Researcher: The target is a bacterial polymerase beta nucleotidyltransferase domain-containing protein.

Target sequence: MNHGLSAATVATLHAVFARFPEIEKALLYGSRAKGNYKPGSDIDLTLIGQDLTRERLGRIMSALDDALLPYTVDLSIYALLANSELREHIDRVGRIFYERLK

Starting minibinder: DPEVARYKRRVPEMLKRVYERNGGNPAVVIRKFGEQMALVLEQGDYELYALLLSVFIRFLRFAARQARQ

Here is the predicted structure of the unmutated complex.
Amino acid sequence: MNHGLSAATVATLHAVFARFPEIEKALLYGSRAKGNYKPGSDIDLTLIGQDLTRERLGRIMSALDDALLPYTVDLSIYALLANSELREHIDRVGRIFYERLK
Amino acid sequence: DPEVARYKRRVPEMLKRVYERNGGNPAVVIRKFGEQMALVLEQGDYELYALLLSVFIRFLRFAARQARQ
Repeated sequence: MNHGLSAATVATLHAVFARFPEIEKALLYGSRAKGNYKPGSDIDLTLIGQDLTRERLGRIMSALDDALLPYTVDLSIYALLANSELREHIDRVGRIFYERLK
Repeated sequence: DPEVARYKRRVPEMLKRVYERNGGNPAVVIRKFGEQMALVLEQGDYELYALLLSVFIRFLRFAARQARQ
């Protein structure tokens, strides 16, 4: 799907996520999933995985920072989302961005 | 533009976090972010490149001020 990210950017994100085996999937949502993004639009991602914790999310976010991608990445754990409207949005428009190899 | 304003706030914060984690050595940030800027330029995304350049200049000024201390 046309999310407006280069193959190099996608590969960098996938390489970071692959370092954390507790990440089973990452779903893309927001403007890049809907196709109405702008050049500086956030990359909105939510992570799925039974063993994900807030502490691990912090380590994942630090690893993403170190890549110094030219985007802001909004990262969350799907199971821990409190906002039902956001969860419904993700359920409706969310697209698989990354899936762990088995 | 609210998206541009958010970008200009959040990306500099990311650069500063990486700068601090690398002991206040700006060279890691300059080299790595510069590589990302070059990739954006090669892809022809000139609007994103202009945003990156504005943020990068602000980081360089920040790093220069820190070097004087």

Modeller: All structures and binding effects here are computed predictions, not measurements.

Researcher: Might the binder's V11Q mutant be expected to bind the target more poorly?

Modeller: Yes, poorer binding is expected. V11, in helix 1, only grazes target T72, and with glutamine there the binder cannot be placed reliably. So light a contact hardly explains this, though a longer, polar side chain may fit badly where a compact hydrophobic one sits.

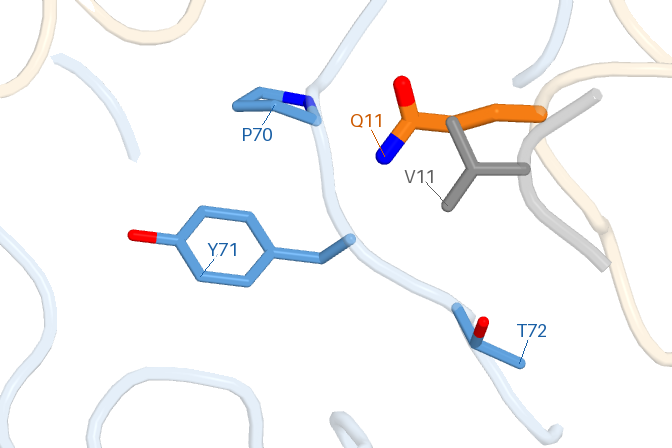
V11Q, with the old side chain in gray, the new one in orange, and target P70, Y71 and T72 in blue. Each close-up shows one of several predicted models, with close polar atoms joined by dashes; only those that persist from model to model count as bonds in the text.

Researcher: Can V18W be regarded as beneficial for engaging the target?

Modeller: No, it is predicted to be highly detrimental. V18, in helix 1, rests against target D65 and L68, while the mutant has no dependable binding arrangement. The bulky indole probably cannot fit in valine's space.

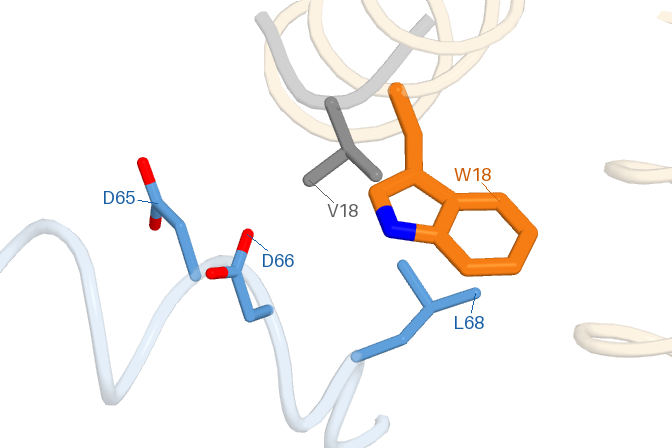
V18W beside target D65, D66 and L68.

Researcher: Does Y7F reduce the binder's affinity for the target?

Modeller: No, it raises the predicted affinity, and this mutant becomes the current lead. In helix 1, Y7 lies against target G40 and P70 and hydrogen-bonds to the P70 backbone. F7 keeps only the G40 contact. The contacts don't explain the gain, but burying the hydroxyl may cost more than its hydrogen bond repays.

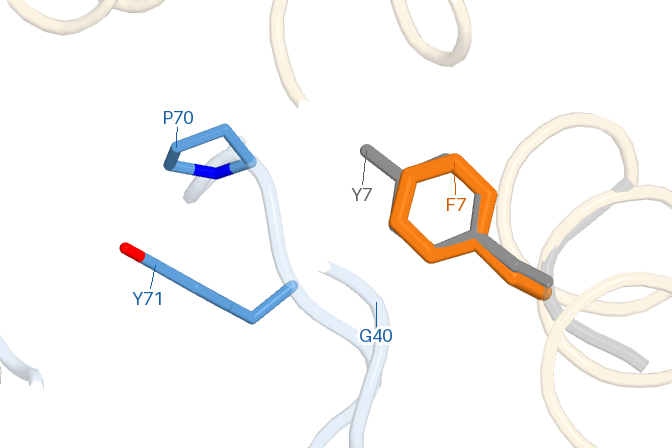
Y7F with target G40, P70 and Y71.

Researcher: Is E13R+M14R, added to that lead, predicted to strengthen or weaken binding?

Modeller: It is predicted to weaken it. Both sit in helix 1, where position 13 makes no lasting target contact either way. M14 nestles against target D65 and L68. R14 keeps D65 and hydrogen-bonds to the backbone of target L69 and Y71, but leaves L68. Binder F33 also loses target L68, and binder R21 its bond to the target's S62 backbone. Losing hydrophobic cover may outweigh the new bonds, though neither substitution is isolated.

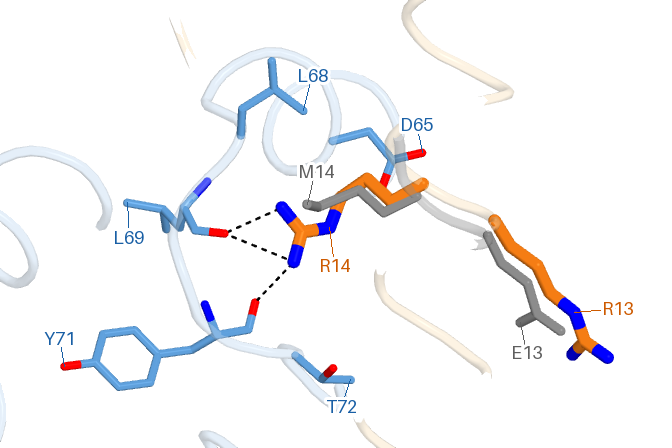
E13R+M14R with target D65, L68, L69, Y71 and T72.

Researcher: What's the binding outcome of K8Q+F56L?

Modeller: A predicted reduction. Neither position 8 in helix 1 nor 56 in helix 3 consistently touches the target, before or after, so the contacts offer no explanation. An effect on the binder's own fold is possible.

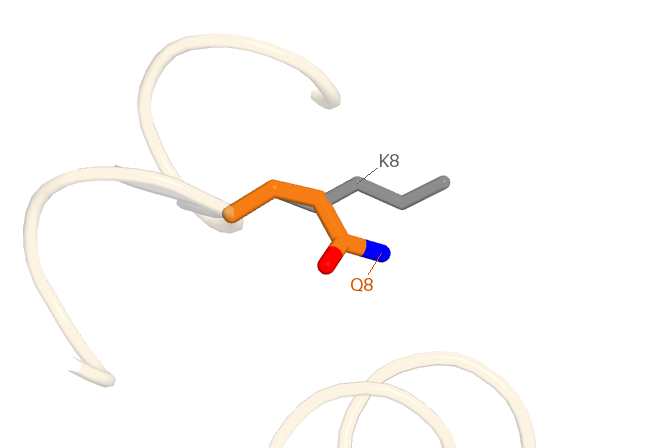
K8Q, with no target residue near enough to draw.

Researcher: Might L51M+L52N be expected to bind more poorly?

Modeller: No, it is expected to bind better, and both helix 3 substitutions join Y7F in the current lead. L51 only brushes target G40, whereas M51 settles against it. N52 keeps leucine's contact with target P70 and adds a hydrogen bond to its backbone. Binder F7 and F33 also gain contact with that proline, while binder Q43 trades its hydrogen bond to target S6 for packing. Flexible methionine and an amide suited to a backbone carbonyl plausibly fit these loops more closely, but the credit belongs to the pair.

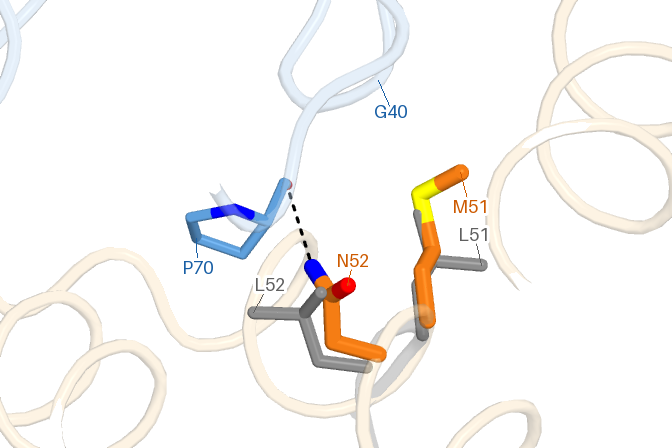
L51M+L52N beside target G40 and P70.

Researcher: Can V28K+Q43E be regarded as beneficial?

Modeller: No, it is strongly detrimental in the predictions. In helix 2, V28 has no regular target contact, and K28 just reaches target L68. E43 keeps glutamine's contact with target S6 and adds a hydrogen bond. But the binder shifts, separating its E3, R6 and F7 from target S41, D42 and P70, respectively. One local bond apparently cannot offset those losses.

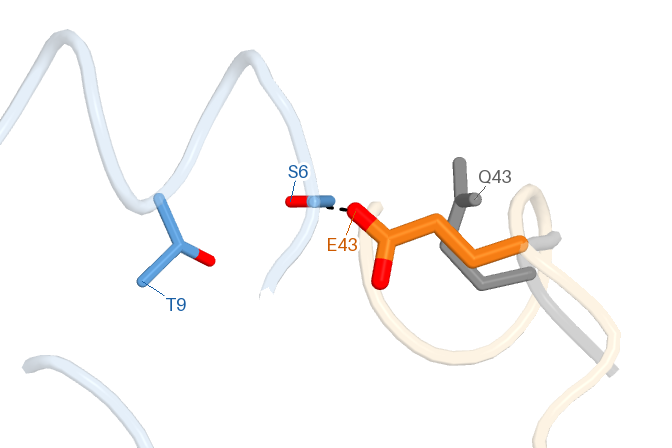
Q43E with target S6 and T9.

Researcher: Does K8Q+V11Q reduce affinity?

Modeller: Yes, predicted affinity falls sharply. Unlike K8, Q8 engages the target, hydrogen-bonding to D42 and lying against T72 and D74. Q11 swaps valine's faint contact with target Y71 and T72 for a bond to the P70 backbone. The binder moves, bringing its R9 to target M61 and its Q36 to target L68, while its D1, E3 and F7 lose target K38, S41 and G40. The new contacts seem to belong to a poorer overall arrangement.

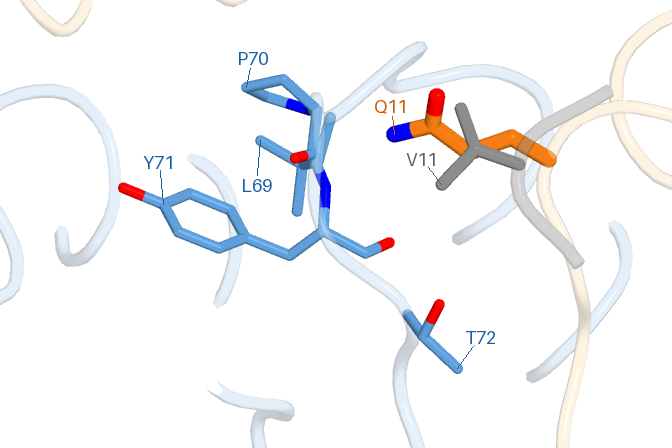
V11Q with target L69, P70, Y71 and T72.

Researcher: Is R10K+V11Q predicted to strengthen or weaken binding?

Modeller: It is predicted to weaken it greatly. R10, in helix 1, lies along target T72 and hydrogen-bonds to the V73 backbone. In the mutant the binder docks differently: K10 has no stable partner, and Q11 merely skims target D74. Lysine may lack the reach and bonding geometry of arginine, but V11Q is already unfavorable alone, so the blame is uncertain.

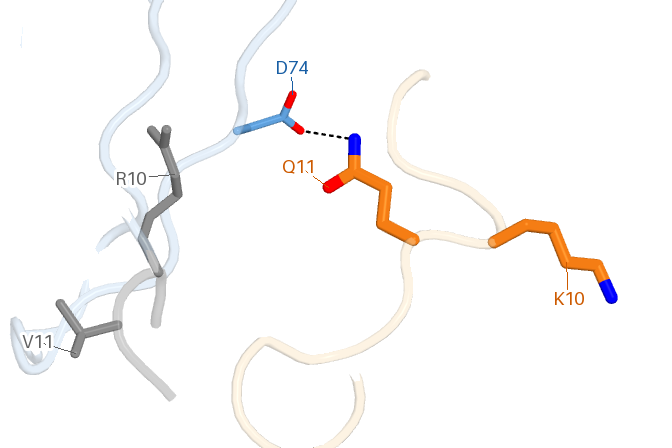
R10K+V11Q near target D74, with the earlier binder overlaid on the mutant's pose.

Researcher: What's the binding outcome of V11Q+F33Y?

Modeller: A large predicted reduction. F33, in helix 2, touches target L68 and P70, while Y33 keeps only L68. Position 11 drifts from target Y71 and T72 to the edge of M61. As the binder slides, its D1 leaves target K38 for S31 and K34, its E3 leaves target S41 for H89, and its R6 loses the salt bridge to target D42. With V11Q present, the added hydroxyl's own effect is unclear.

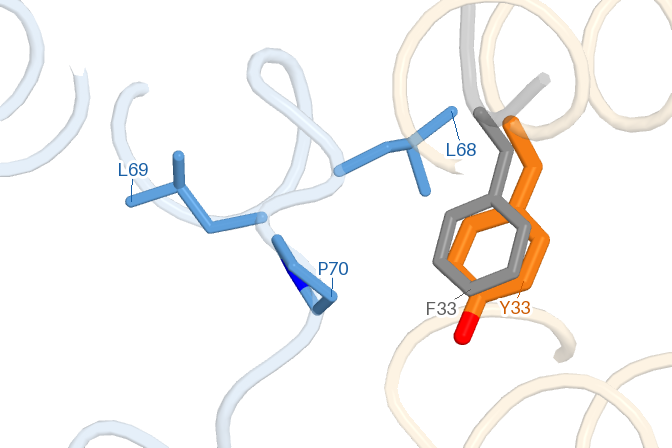
F33Y beside target L68, L69 and P70.

Researcher: Might D1S+P12L be expected to bind more poorly?

Modeller: No, better binding is expected, and both substitutions enter the current lead. At the N-terminus, S1 gives up aspartate's salt bridge to target K38. Position 12 has no persistent target contact as either residue. Binder F7 gains target Y71 and T72, and binder R10 forms a salt bridge with target D42, while binder E3, F7 and M51 lose target S41, P70 and G40, respectively. Removing a proline may let helix 1 form more regularly and seat better, though this pair doesn't isolate that effect.

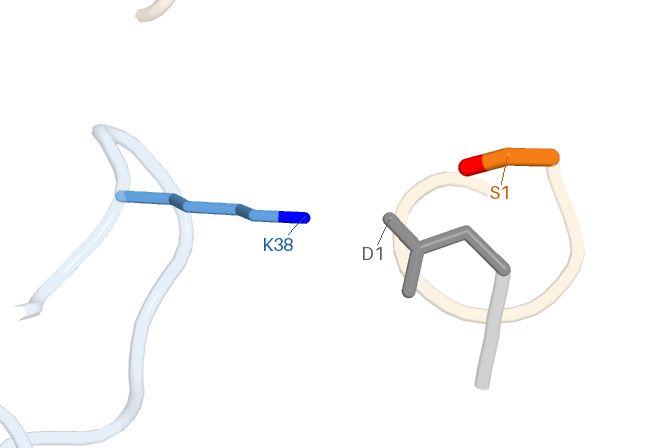
D1S with target K38.

Researcher: Can R21K be regarded as beneficial for engagement?

Modeller: No, it is predicted to be inconsequential, so the current lead keeps arginine. R21, in helix 1, touches target S62, bonds to its backbone, and forms salt bridges with target D65 and D66. K21 keeps the backbone bond and the D66 bridge, loses the packing and the D65 bridge, and bonds to the S62 side chain. Either positive residue seems to suit this acidic patch.

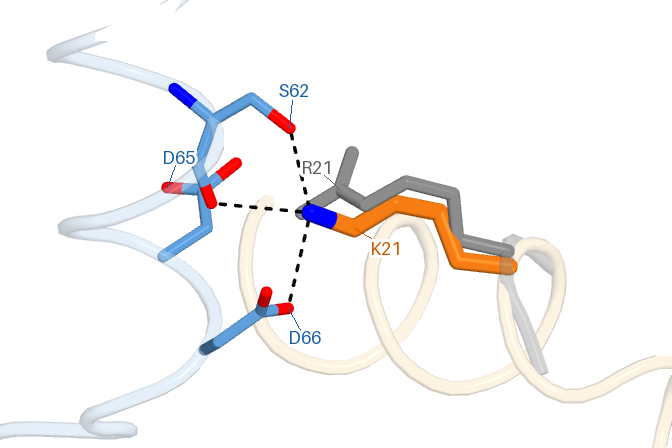
R21K beside target S62, D65 and D66.

Researcher: Does Q43E+M51F reduce affinity?

Modeller: No, predicted affinity stays about the same, and the pair isn't kept. E43 sits more firmly against target S6 than Q43 does, while F51 only grazes target P39 and G40, where M51 rests on P39. The effects may be small or may cancel. Glutamate's tolerance here casts suspicion on V28K in the earlier pair, although the background differs.

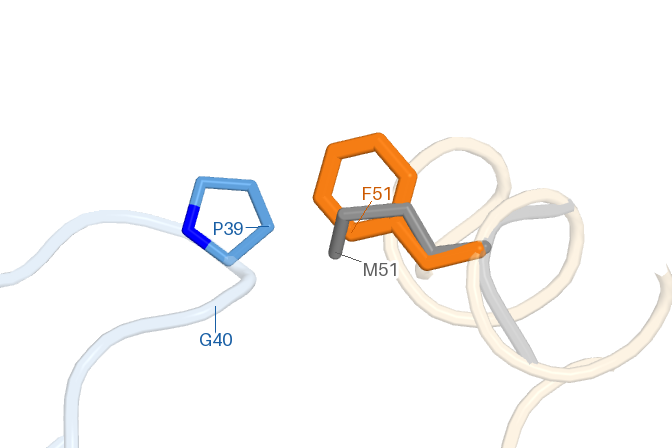
M51F with target P39 and G40.

Researcher: Is Q66E+R68A predicted to strengthen or weaken binding?

Modeller: Neither; predicted binding is about the same, and the current lead stands. Position 66 in helix 3 and position 68 in the tail have no sustained target contact in either form, which probably explains why their charge matters little.

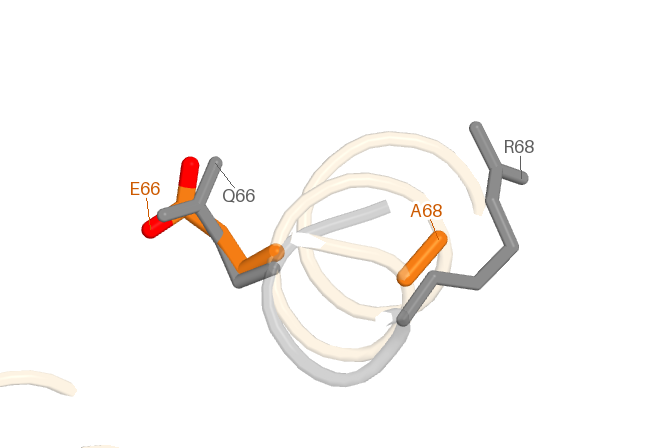
Q66E+R68A, with no target residue close enough to show.

Researcher: What's the binding outcome of M14W+F33K?

Modeller: A steep predicted reduction. Binder M14 contacts target D65 and L68, and binder F33 contacts target L68 and P70. The mutant's placement is too uncertain to assign contacts. Tryptophan may crowd this patch, and lysine would bring a charge onto nonpolar surface; either could be responsible.

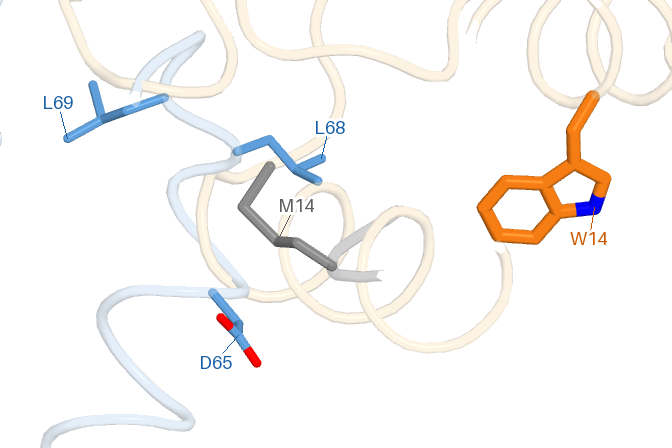
M14W overlaid on the earlier design's pose, with target D65, L68 and L69.

Researcher: Might R21P+F33D be expected to bind more poorly?

Modeller: Yes, far poorer binding is expected, and no trustworthy complex emerges. Proline cannot reproduce binder R21's salt bridges to target D65 and D66, and may distort helix 1. Aspartate replaces the ring covering target L68 and P70 with a small, charged group. Their shares of the loss can't be separated.

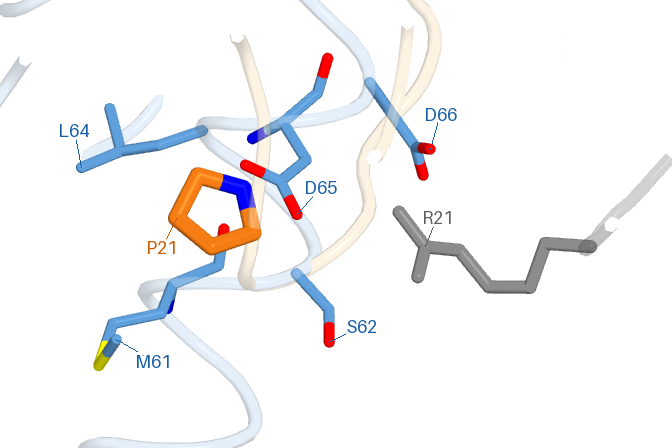
R21P overlaid on the earlier design's pose, with target M61, S62, L64, D65 and D66.

Researcher: Which design is best overall?

Modeller: The current lead, carrying D1S+Y7F+P12L+L51M+L52N. It is predicted to bind far better than the start, with a confidently modelled interface.

Its sequence: SPEVARFKRRVLEMLKRVYERNGGNPAVVIRKFGEQMALVLEQGDYELYAMNLSVFIRFLRFAARQARQ

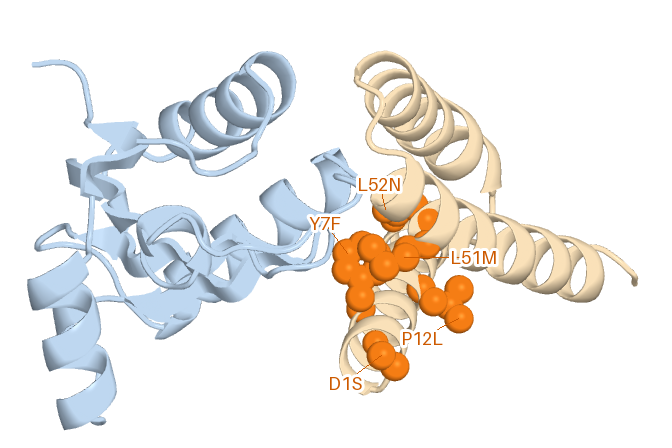
The whole final complex, with the target pale blue, the binder pale orange, and side chains that differ from the start as orange spheres.

Researcher: What does this target want from a binder?

Modeller: The predictions favor nonpolar cover over the target's L68 to Y71 loop. Binder M14, V18, V29, K32 and F33 surround target L68, while binder F33, Q36, V40 and N52 meet target P70, with the N52 amide also bonding to its backbone. Phenylalanine is preferred to tyrosine at binder position 7, against target G40, Y71 and T72. Binder E47, L48 and M51 cover target P39.

They also favor positive side chains facing the flanking acids: binder R6 and R10 at target D42, and binder R17 and R21 at the target's D65 and D66 patch, with lysine serving about equally at 21. Serine at binder position 1 and leucine at 12 are favored together.

On the binder, they argue against glutamine at 11 and tryptophan at 18, where compact valine does better. Less certainly, since the evidence comes from paired substitutions, they discourage arginine or tryptophan at 14, lysine at 10 or 28, proline at 21, a charge or hydroxyl at 33, and K8Q+F56L. Extra hydrogen bonds are not favored when they come with lost packing or a displaced binder.